Interviewer: The target is a bacterial tRNA-specific adenosine deaminase, with this sequence: MNKFMQAALKEAQLAQEQGEVPVGAAVFQDGKLIAAAHNLTEQTGDPTAHAELLAIKAALAKLGAKNLMGCELFVTLEPCAMCTGAIHLCKLNRVYFGAYDAKSGACGGSVDLPVSGCFDYKTEVYGSIDEPQCEAILKEFFKDIRKGGKHGAKL

The starting design is a 94-residue minibinder: SPNKVTVTIRPEDGEIKVRVRQEIDDPRYRPERVTAEWKNNLFRVNVFLKETDMPIAQVKARVDPNDPEQIKKIKEKVKELLKKKLPGVEIIVR

Predicted structure:
């Protein structure tokens, strides 16, 4: 298991324990953890409170910086269009994600914004890092919802 | 004989069956790790650094299994990627 994705997966586990969709994110600079966060959309009532955005904001604050050049983001689920935009605006060097999101993923799963040419800054984007582990926590979460009387939860 | 990587990409029943075989003659000279899969209608080939298991190259595409031109294009992209990232390795994409 990738040690950087482990930090993101620990955040995803915290989200799961709190009844949030279990997505975690971690920002690193030169291999050092700067900030980590998880999805908080249910607890905050904020549909933009995604793991990536929260981790990015925390990293900017921690570094006292206006961008995240020289930093790398690890996230357990493929970024959506909003977070993909934030990633490029913040000039992250690289983003590594685990599971693809066929519904809302903007890095290949549904659409592929980084390769579209819509961003001036070129963040490198890689998927499938610890994909089985990143998929498993999502499957466990939606399996538990199904046990609560619902069918048709999907990854 | 050199190390060899074979990627088989076969459209079948509205899906793509994809497999990777890495034949390593001498483990001291093994190539970077290659994975390939078709999942959720997304074709993916990944190359990982053997030392860190970090990705260094990827091909990803939504491919219509019933479109021979798209299949041909993805085979060419995979061959180009693997030749570039696995120097000295025999690359077969079929």
């Amino acid at each position: 298991m990738n040690k950087f994705m482990q930090a993101a997966l620990k955040e995803a586990q915290l989200a799961q324990e709190q009844g949030e969709v279990p997505v975690g994110a971690a920002v690193f600079q030169d291999g050092k953890l700067i900030a980590a966060a998880h999805n908080l959309t249910e607890q905050t009532g904020d549909p933009t409170a995604h793991a990536e955005l929260l981790a990015i904001k925390a990293a900017l604050a921690k570094l006292g910086a206006k961008n995240l050049m020289g930093c790398e983001l690890f996230v357990t689920l493929e970024p959506c269009a909003m977070c993909t935009g934030a990633i490029h605006l913040c000039k992250l060097n690289r983003v590594y994600f685990g599971a693809y999101d066929a519904k809302s993923g903007a890095c290949g799963g549904s659409v592929d914004l980084p390769v579209s040419g819509c961003f001036d800054y070129k963040t490198e984007v890689y998927g499938s890092i610890d994909e089985p582990q990143c998929e498993a926590i999502l499957k466990e979460f939606f399996k538990d919802i199904r046990k609560g009387g619902k069918h048709g939860a999907k990854l | 004989s050199p190390n060899k990587v074979t990627v088989t990409i076969r459209p079948e029943d509205g899906e793509i069956k994809v497999r990777v075989r890495q034949e390593i003659d001498d483990p001291r000279y093994r190539p970077e790790r290659v994975t390939a899969e078709w999942k959720n209608n997304l074709f993916r080939v990944n190359v990982f650094l053997k030392e860190t298991d970090m990705p260094i190259a990827q091909v990803k595409a939504r491919v219509d299994p019933n479109d021979p031109e798209q299949i041909k294009k993805i085979k060419e992209k995979v061959k180009e990627l693997l030749k570039k990232k696995l120097p000295g390795v025999e690359i077969i994409v079929r």

Where do they meet?

Designer: The structures and every shift in binding here are computed, with nothing measured. The binder uses strands 3, 4 and 5. Facing them on the target are a largely aromatic patch of F74, Y96, Y126 and I129, a loop region including Y100, G108, G109 and D112, and a helix carrying the acidic E131 and E135.

Interviewer: What does R62K, on the binder's strand 5, do?

Designer: Predicted affinity is higher, so this becomes the current lead. Arginine hydrogen-bonds to the backbone of the target's G109, and lysine does the same while keeping the positive charge. The contacts don't explain the gain.

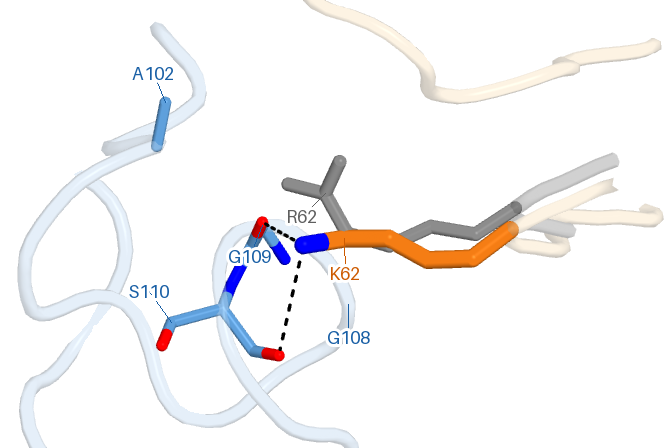
R62K beside target residues A102, G108, G109 and S110, with the old side chain gray, the new one orange and the target's residues blue. In every panel, a dashed line is a polar contact in that particular model; the text goes by what most predictions agree on, which may be fewer bonds.

Interviewer: And P55S, on the same strand?

Designer: Computed binding goes down sharply, and proline stays. Its ring rests against the target's Y96, Y126 and I129, whereas the serine variant has no reliable bound position. A small polar side chain probably cannot replace that nonpolar packing, and proline's rigidity may matter too.

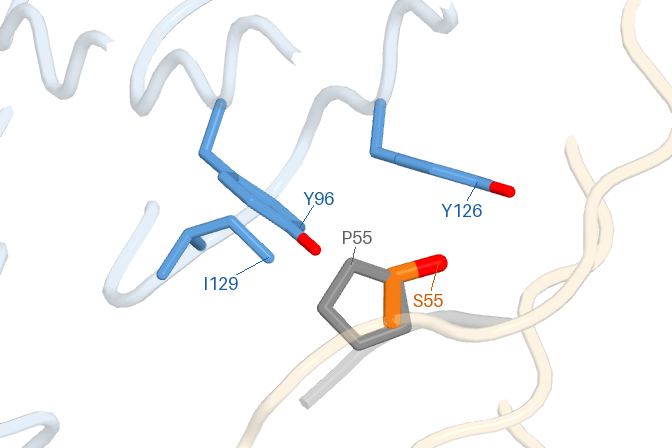
P55S with the target's Y96, Y126 and I129.

Interviewer: What about N46S on strand 4 together with D53N on strand 5?

Designer: That design is predicted to bind more tightly, and both mutations carry forward. N46 only grazes the target's G127 and S128, and serine makes no lasting contact. D53 has no steady partner, but asparagine hydrogen-bonds to the target's D130, plausibly because an amide can donate a bond where a carboxylate would be repelled. The binder's R44 also gains a hydrogen bond to target S128, and its T52 backbone gains one to target N2. Neither mutation can be credited alone.

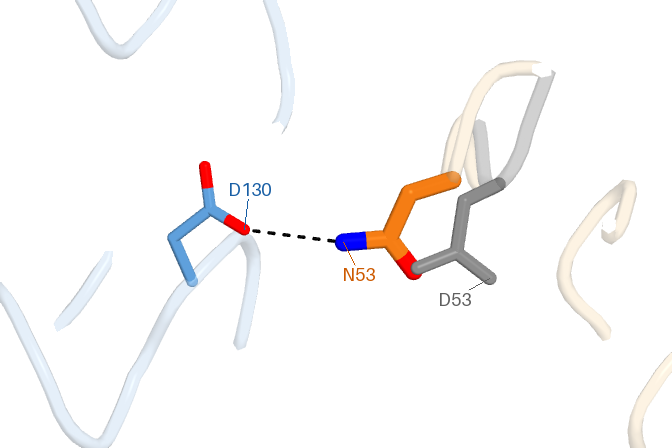
D53N with the target's D130.

Interviewer: How does the trial combining R44K, I56A and Q58L fare?

Designer: Predicted affinity is far lower, with no dependable model of the complex, so all three are dropped. In the current lead, R44 on strand 4 lies against the target's Y100, hydrogen-bonds to S128 and forms a salt bridge with E131. On strand 5, I56 brushes target Y126, while Q58 packs against Y126 and G127 and bonds to the G127 backbone. Leucine's side chain cannot make that bond, and lysine lacks arginine's broad, flat tip. Either could matter, but the effects aren't separated.

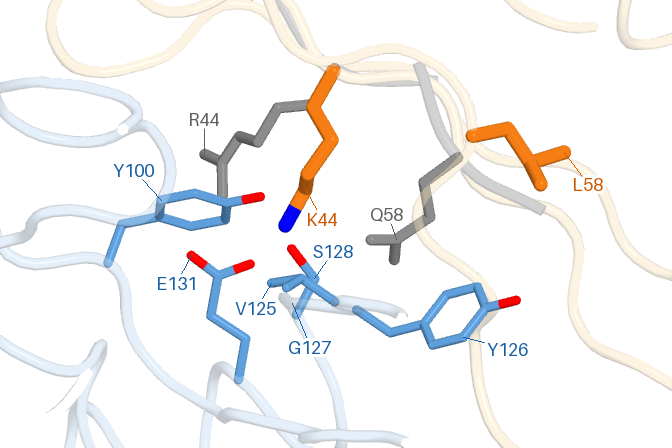
Q58L and R44K, laid onto the earlier design's pose, with the target's Y100, Y126, G127, S128 and E131.

Interviewer: What happens with K39R, on strand 3?

Designer: Computed binding goes down, so lysine remains. K39 forms a salt bridge with the target's E135, and arginine reaches both E131 and E135. The binder's K62 also picks up packing against target S110. However, the hydrogen bonds from binder residues R44, T52 and N53 to the target's S128, N2 and D130 disappear, which may outweigh the added bridge.

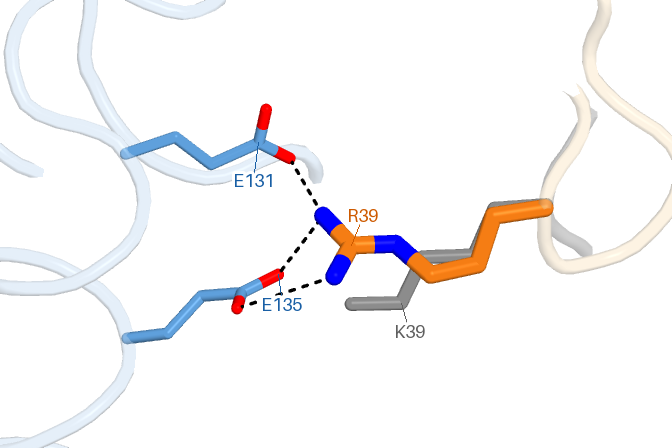
K39R with the target's E131 and E135.

Interviewer: And A57L with Q58S, both on strand 5?

Designer: The variant is predicted to bind much more weakly and is set aside. A57 only skims the target's Y126, while Q58 supplies packing and the bond to the G127 backbone. After the mutations, the binder cannot be placed with confidence. Serine may be too short to reach, or leucine's bulk may disturb the strand.

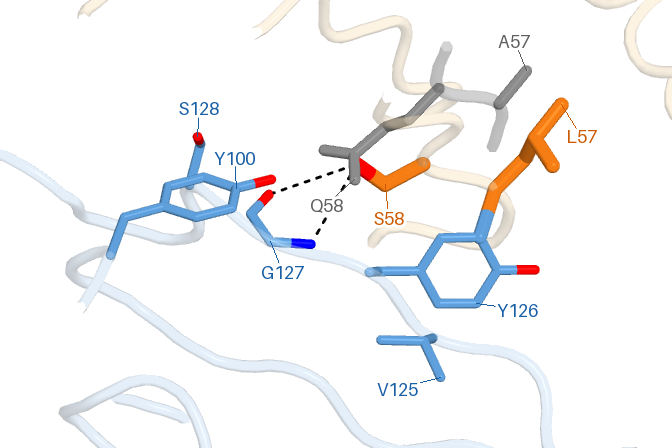
Q58S and A57L with the target's Y100, V125, Y126, G127 and S128.

Interviewer: What comes of E37R, on strand 3?

Designer: Computed binding goes up, making this the current lead. Glutamate puts a negative charge near the target's E131. Arginine instead packs against E131 and forms salt bridges with it and E135, so a likely repulsion becomes an attraction. Elsewhere, the binder's N40 meets target A102, its M54 meets target F4, and its N53 backbone hydrogen-bonds to target N2.

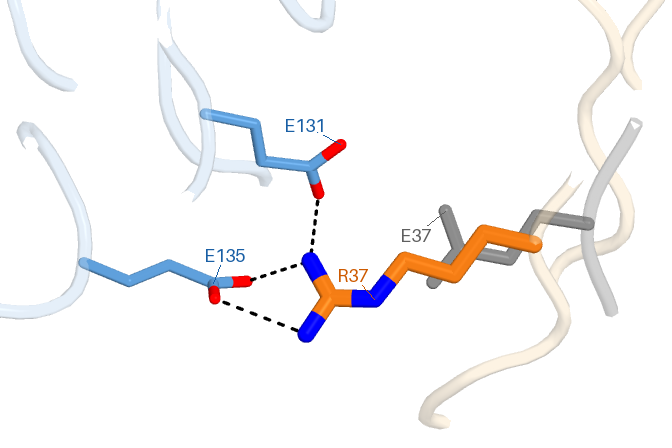
E37R with the target's E131 and E135.

Interviewer: How about K60Y, on strand 5?

Designer: Predicted affinity is lower, and lysine is kept. K60 lies against the target's Y100 and forms a salt bridge with D112. Tyrosine touches D112 and hydrogen-bonds to it, but gives up the charge pairing and the Y100 contact. The binder's L42 also loses its packing against target G108. A neutral ring seems a poor substitute for a positive charge here.

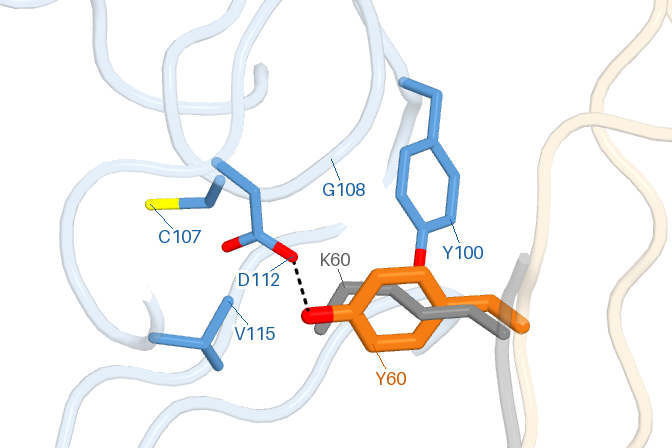
K60Y with the target's Y100, C107, G108, D112 and V115.

Interviewer: What does N40D do, in the loop between strands 3 and 4?

Designer: Computed binding is essentially unchanged, and the current lead stands. The two side chains have similar shapes, and both rest on the target's A102. The binder's K39 now sits near the like charge of target K139, with no clear net cost.

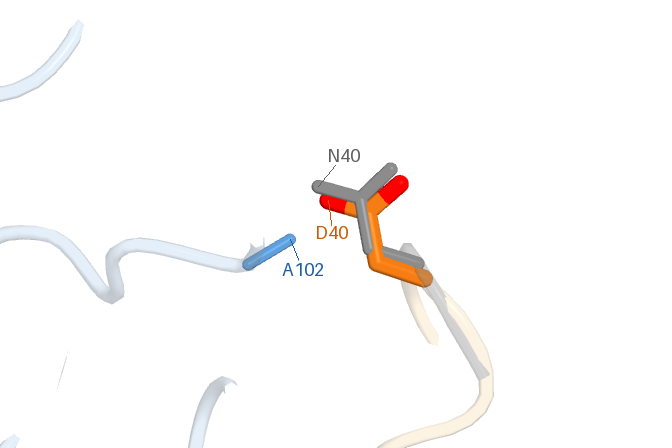
N40D with the target's A102.

Interviewer: And T52H, in a loop, paired with Q58V?

Designer: This design is predicted to bind more weakly, so neither is retained. Threonine and histidine both just graze the target's N2. The clearer change is at 58, where glutamine's packing on target Y126 and bond to G127 give way to valine's faint contact with V125 and Y126. The binder's K60 also loses target Y100. I suspect the loss of glutamine, though this trial doesn't isolate it.

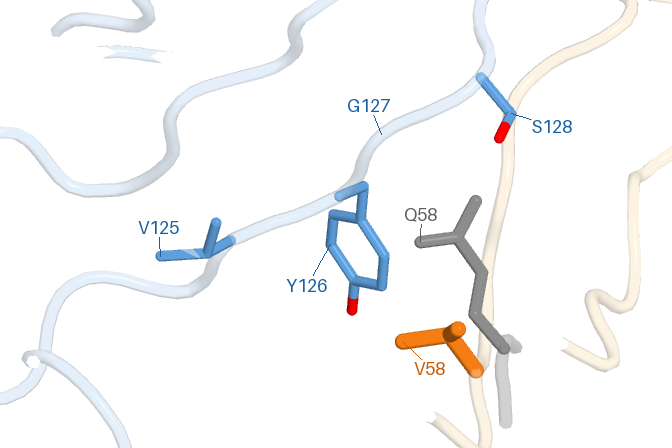
Q58V with the target's V125, Y126, G127 and S128.

Interviewer: What about N53G, I56V and K62R, all on strand 5?

Designer: Computed binding goes down, leaving the current lead in place. N53 bonds to the target's D130 and holds N2 through packing and a backbone hydrogen bond, whereas glycine merely brushes N2. Position 56 skims target Y126 either way, and the bonds from 62 shift from the backbone of G109 and S110 to that of G108 and G109. The binder's R37 and K60 also lose packing against target E131 and Y100, respectively. Removing asparagine is a plausible but unproven cause.

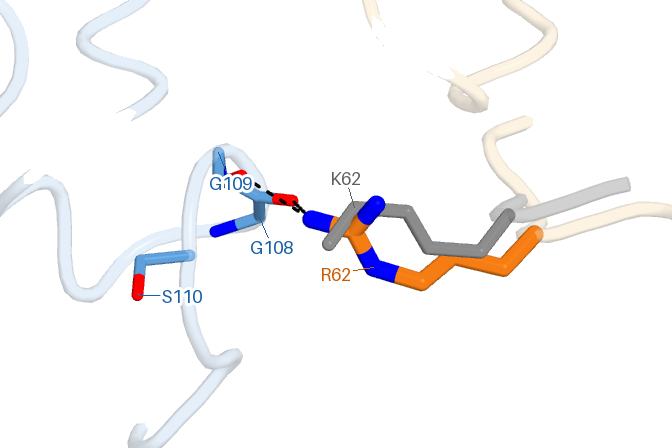
K62R with the target's G108, G109 and S110.

Interviewer: What is the result of Q58P alone?

Designer: Predicted affinity is much lower, and glutamine stays. In place of its contacts with the target's Y126 and G127, there is no trustworthy bound arrangement. Proline cannot donate the hydrogen bond and tends to disrupt the middle of a strand, so both chemistry and backbone shape may suffer.

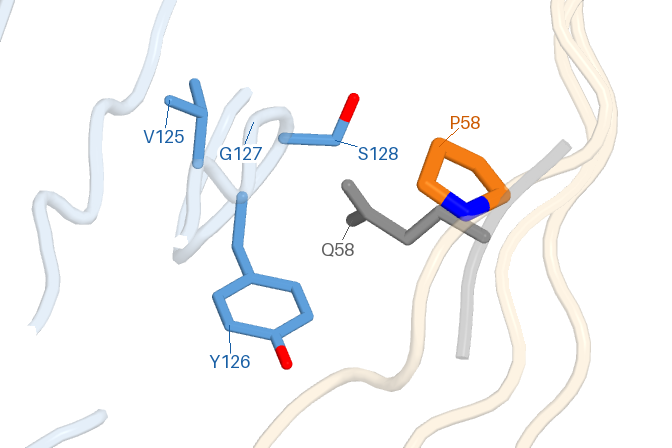
Q58P with the target's V125, Y126, G127 and S128.

Interviewer: How do P31K, I56M and K62R do together?

Designer: The variant is predicted to bind more tightly and becomes the current lead. Position 31, in a loop, has no steady target contact before or after. Methionine at 56 loses isoleucine's light touch on target Y126, and arginine at 62 keeps the bond to G109 but not to S110. Meanwhile, the binder's F48 gains packing against target S128, and its K39 comes near target K139. These contacts don't clearly explain the gain, and no single mutation can claim it.

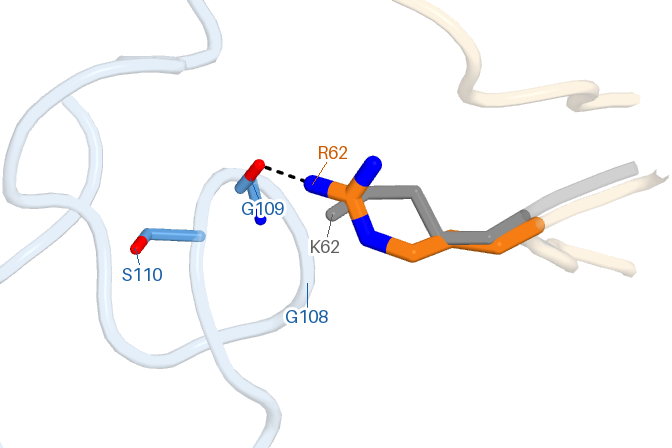
K62R beside the target's G108, G109 and S110.

Interviewer: And P55G?

Designer: Computed binding drops steeply, so proline is retained. Glycine has no side chain to fill the ring's place against the target's Y96, Y126 and I129, and no convincing complex emerges. As with serine, lost packing and added flexibility are both plausible reasons.

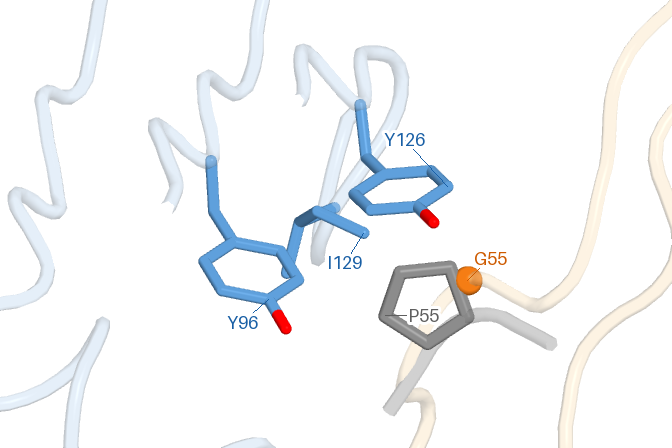
P55G with the target's Y96, Y126 and I129.

Interviewer: What does K60Y do on the current lead?

Designer: Here it is predicted to bind far more weakly, and it is dropped. Lysine packs against the target's Y100 and G108 and pairs with D112, while the tyrosine variant's placement is uncertain. The direction matches the earlier K60Y trial, and the larger penalty suggests that a mutation's cost depends on the surrounding sequence.

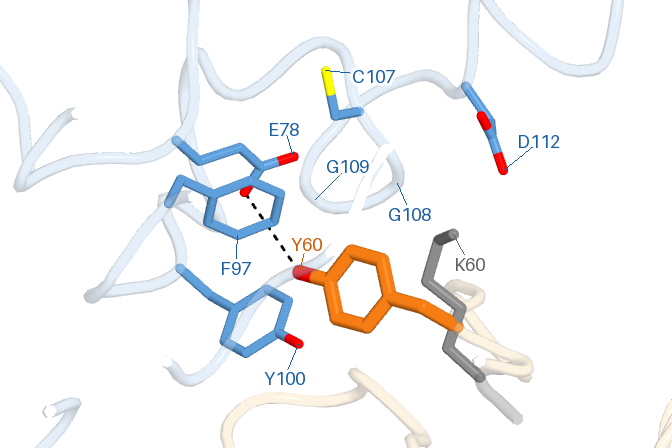
K60Y with target residues including F97, Y100, G108 and D112.

Interviewer: What about R62L?

Designer: Predicted affinity is lower, so arginine remains. Its hydrogen bond to the target's G109 backbone is replaced by glancing contact with G108, G109 and S110. This loop appears to suit a hydrogen-bond donor, which arginine and lysine provide and leucine's side chain does not.

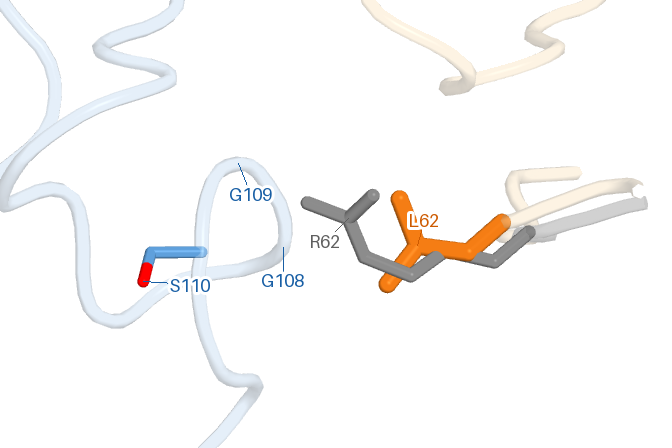
R62L with the target's G108, G109 and S110.

Interviewer: Which design is best overall?

Designer: The one carrying P31K, E37R, N46S, D53N and I56M, with position 62 back at its original arginine. It is predicted to bind far more tightly than the start, and its interface is modelled with confidence. Its sequence is: SPNKVTVTIRPEDGEIKVRVRQEIDDPRYRKERVTARWKNNLFRVSVFLKETNMPMAQVKARVDPNDPEQIKKIKEKVKELLKKKLPGVEIIVR

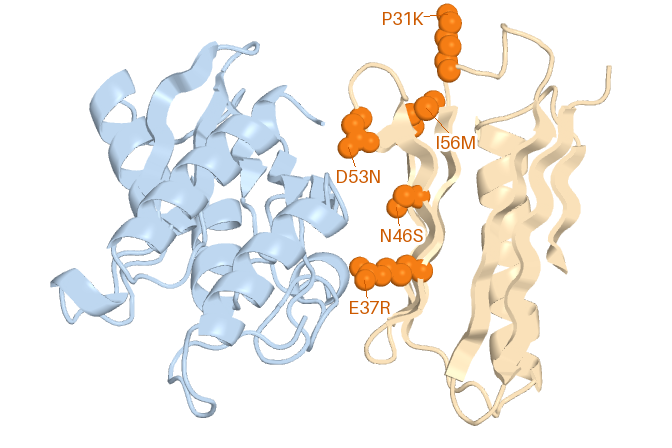
The whole final complex, with the target pale blue, the binder pale orange and side chains that differ from the start as orange spheres.

Interviewer: So what does this target want from a binder?

Designer: The predictions favor nonpolar packing on its aromatic patch, with binder M54 against F4, F74 and Y96, and a proline at 55 against Y96, Y126 and I129. Nearby they favor amides: glutamine at 58 for the target's G127 backbone and, less certainly, asparagine at 53 for D130 and N2.

The target's acidic residues are best met with positive charge: arginine at binder position 37 for E131 and E135, lysine at 39 for E135, and lysine at 60 for D112. The binder's L42 and R44 cover target Y100, though neither is tested alone, and position 62 suits lysine or arginine as a donor to the G109 backbone.

The predictions disfavor an acid at 37, arginine at 39, serine or glycine at 55, proline at 58, tyrosine at 60 and leucine at 62. Every combination that replaces Q58 also lowers computed binding.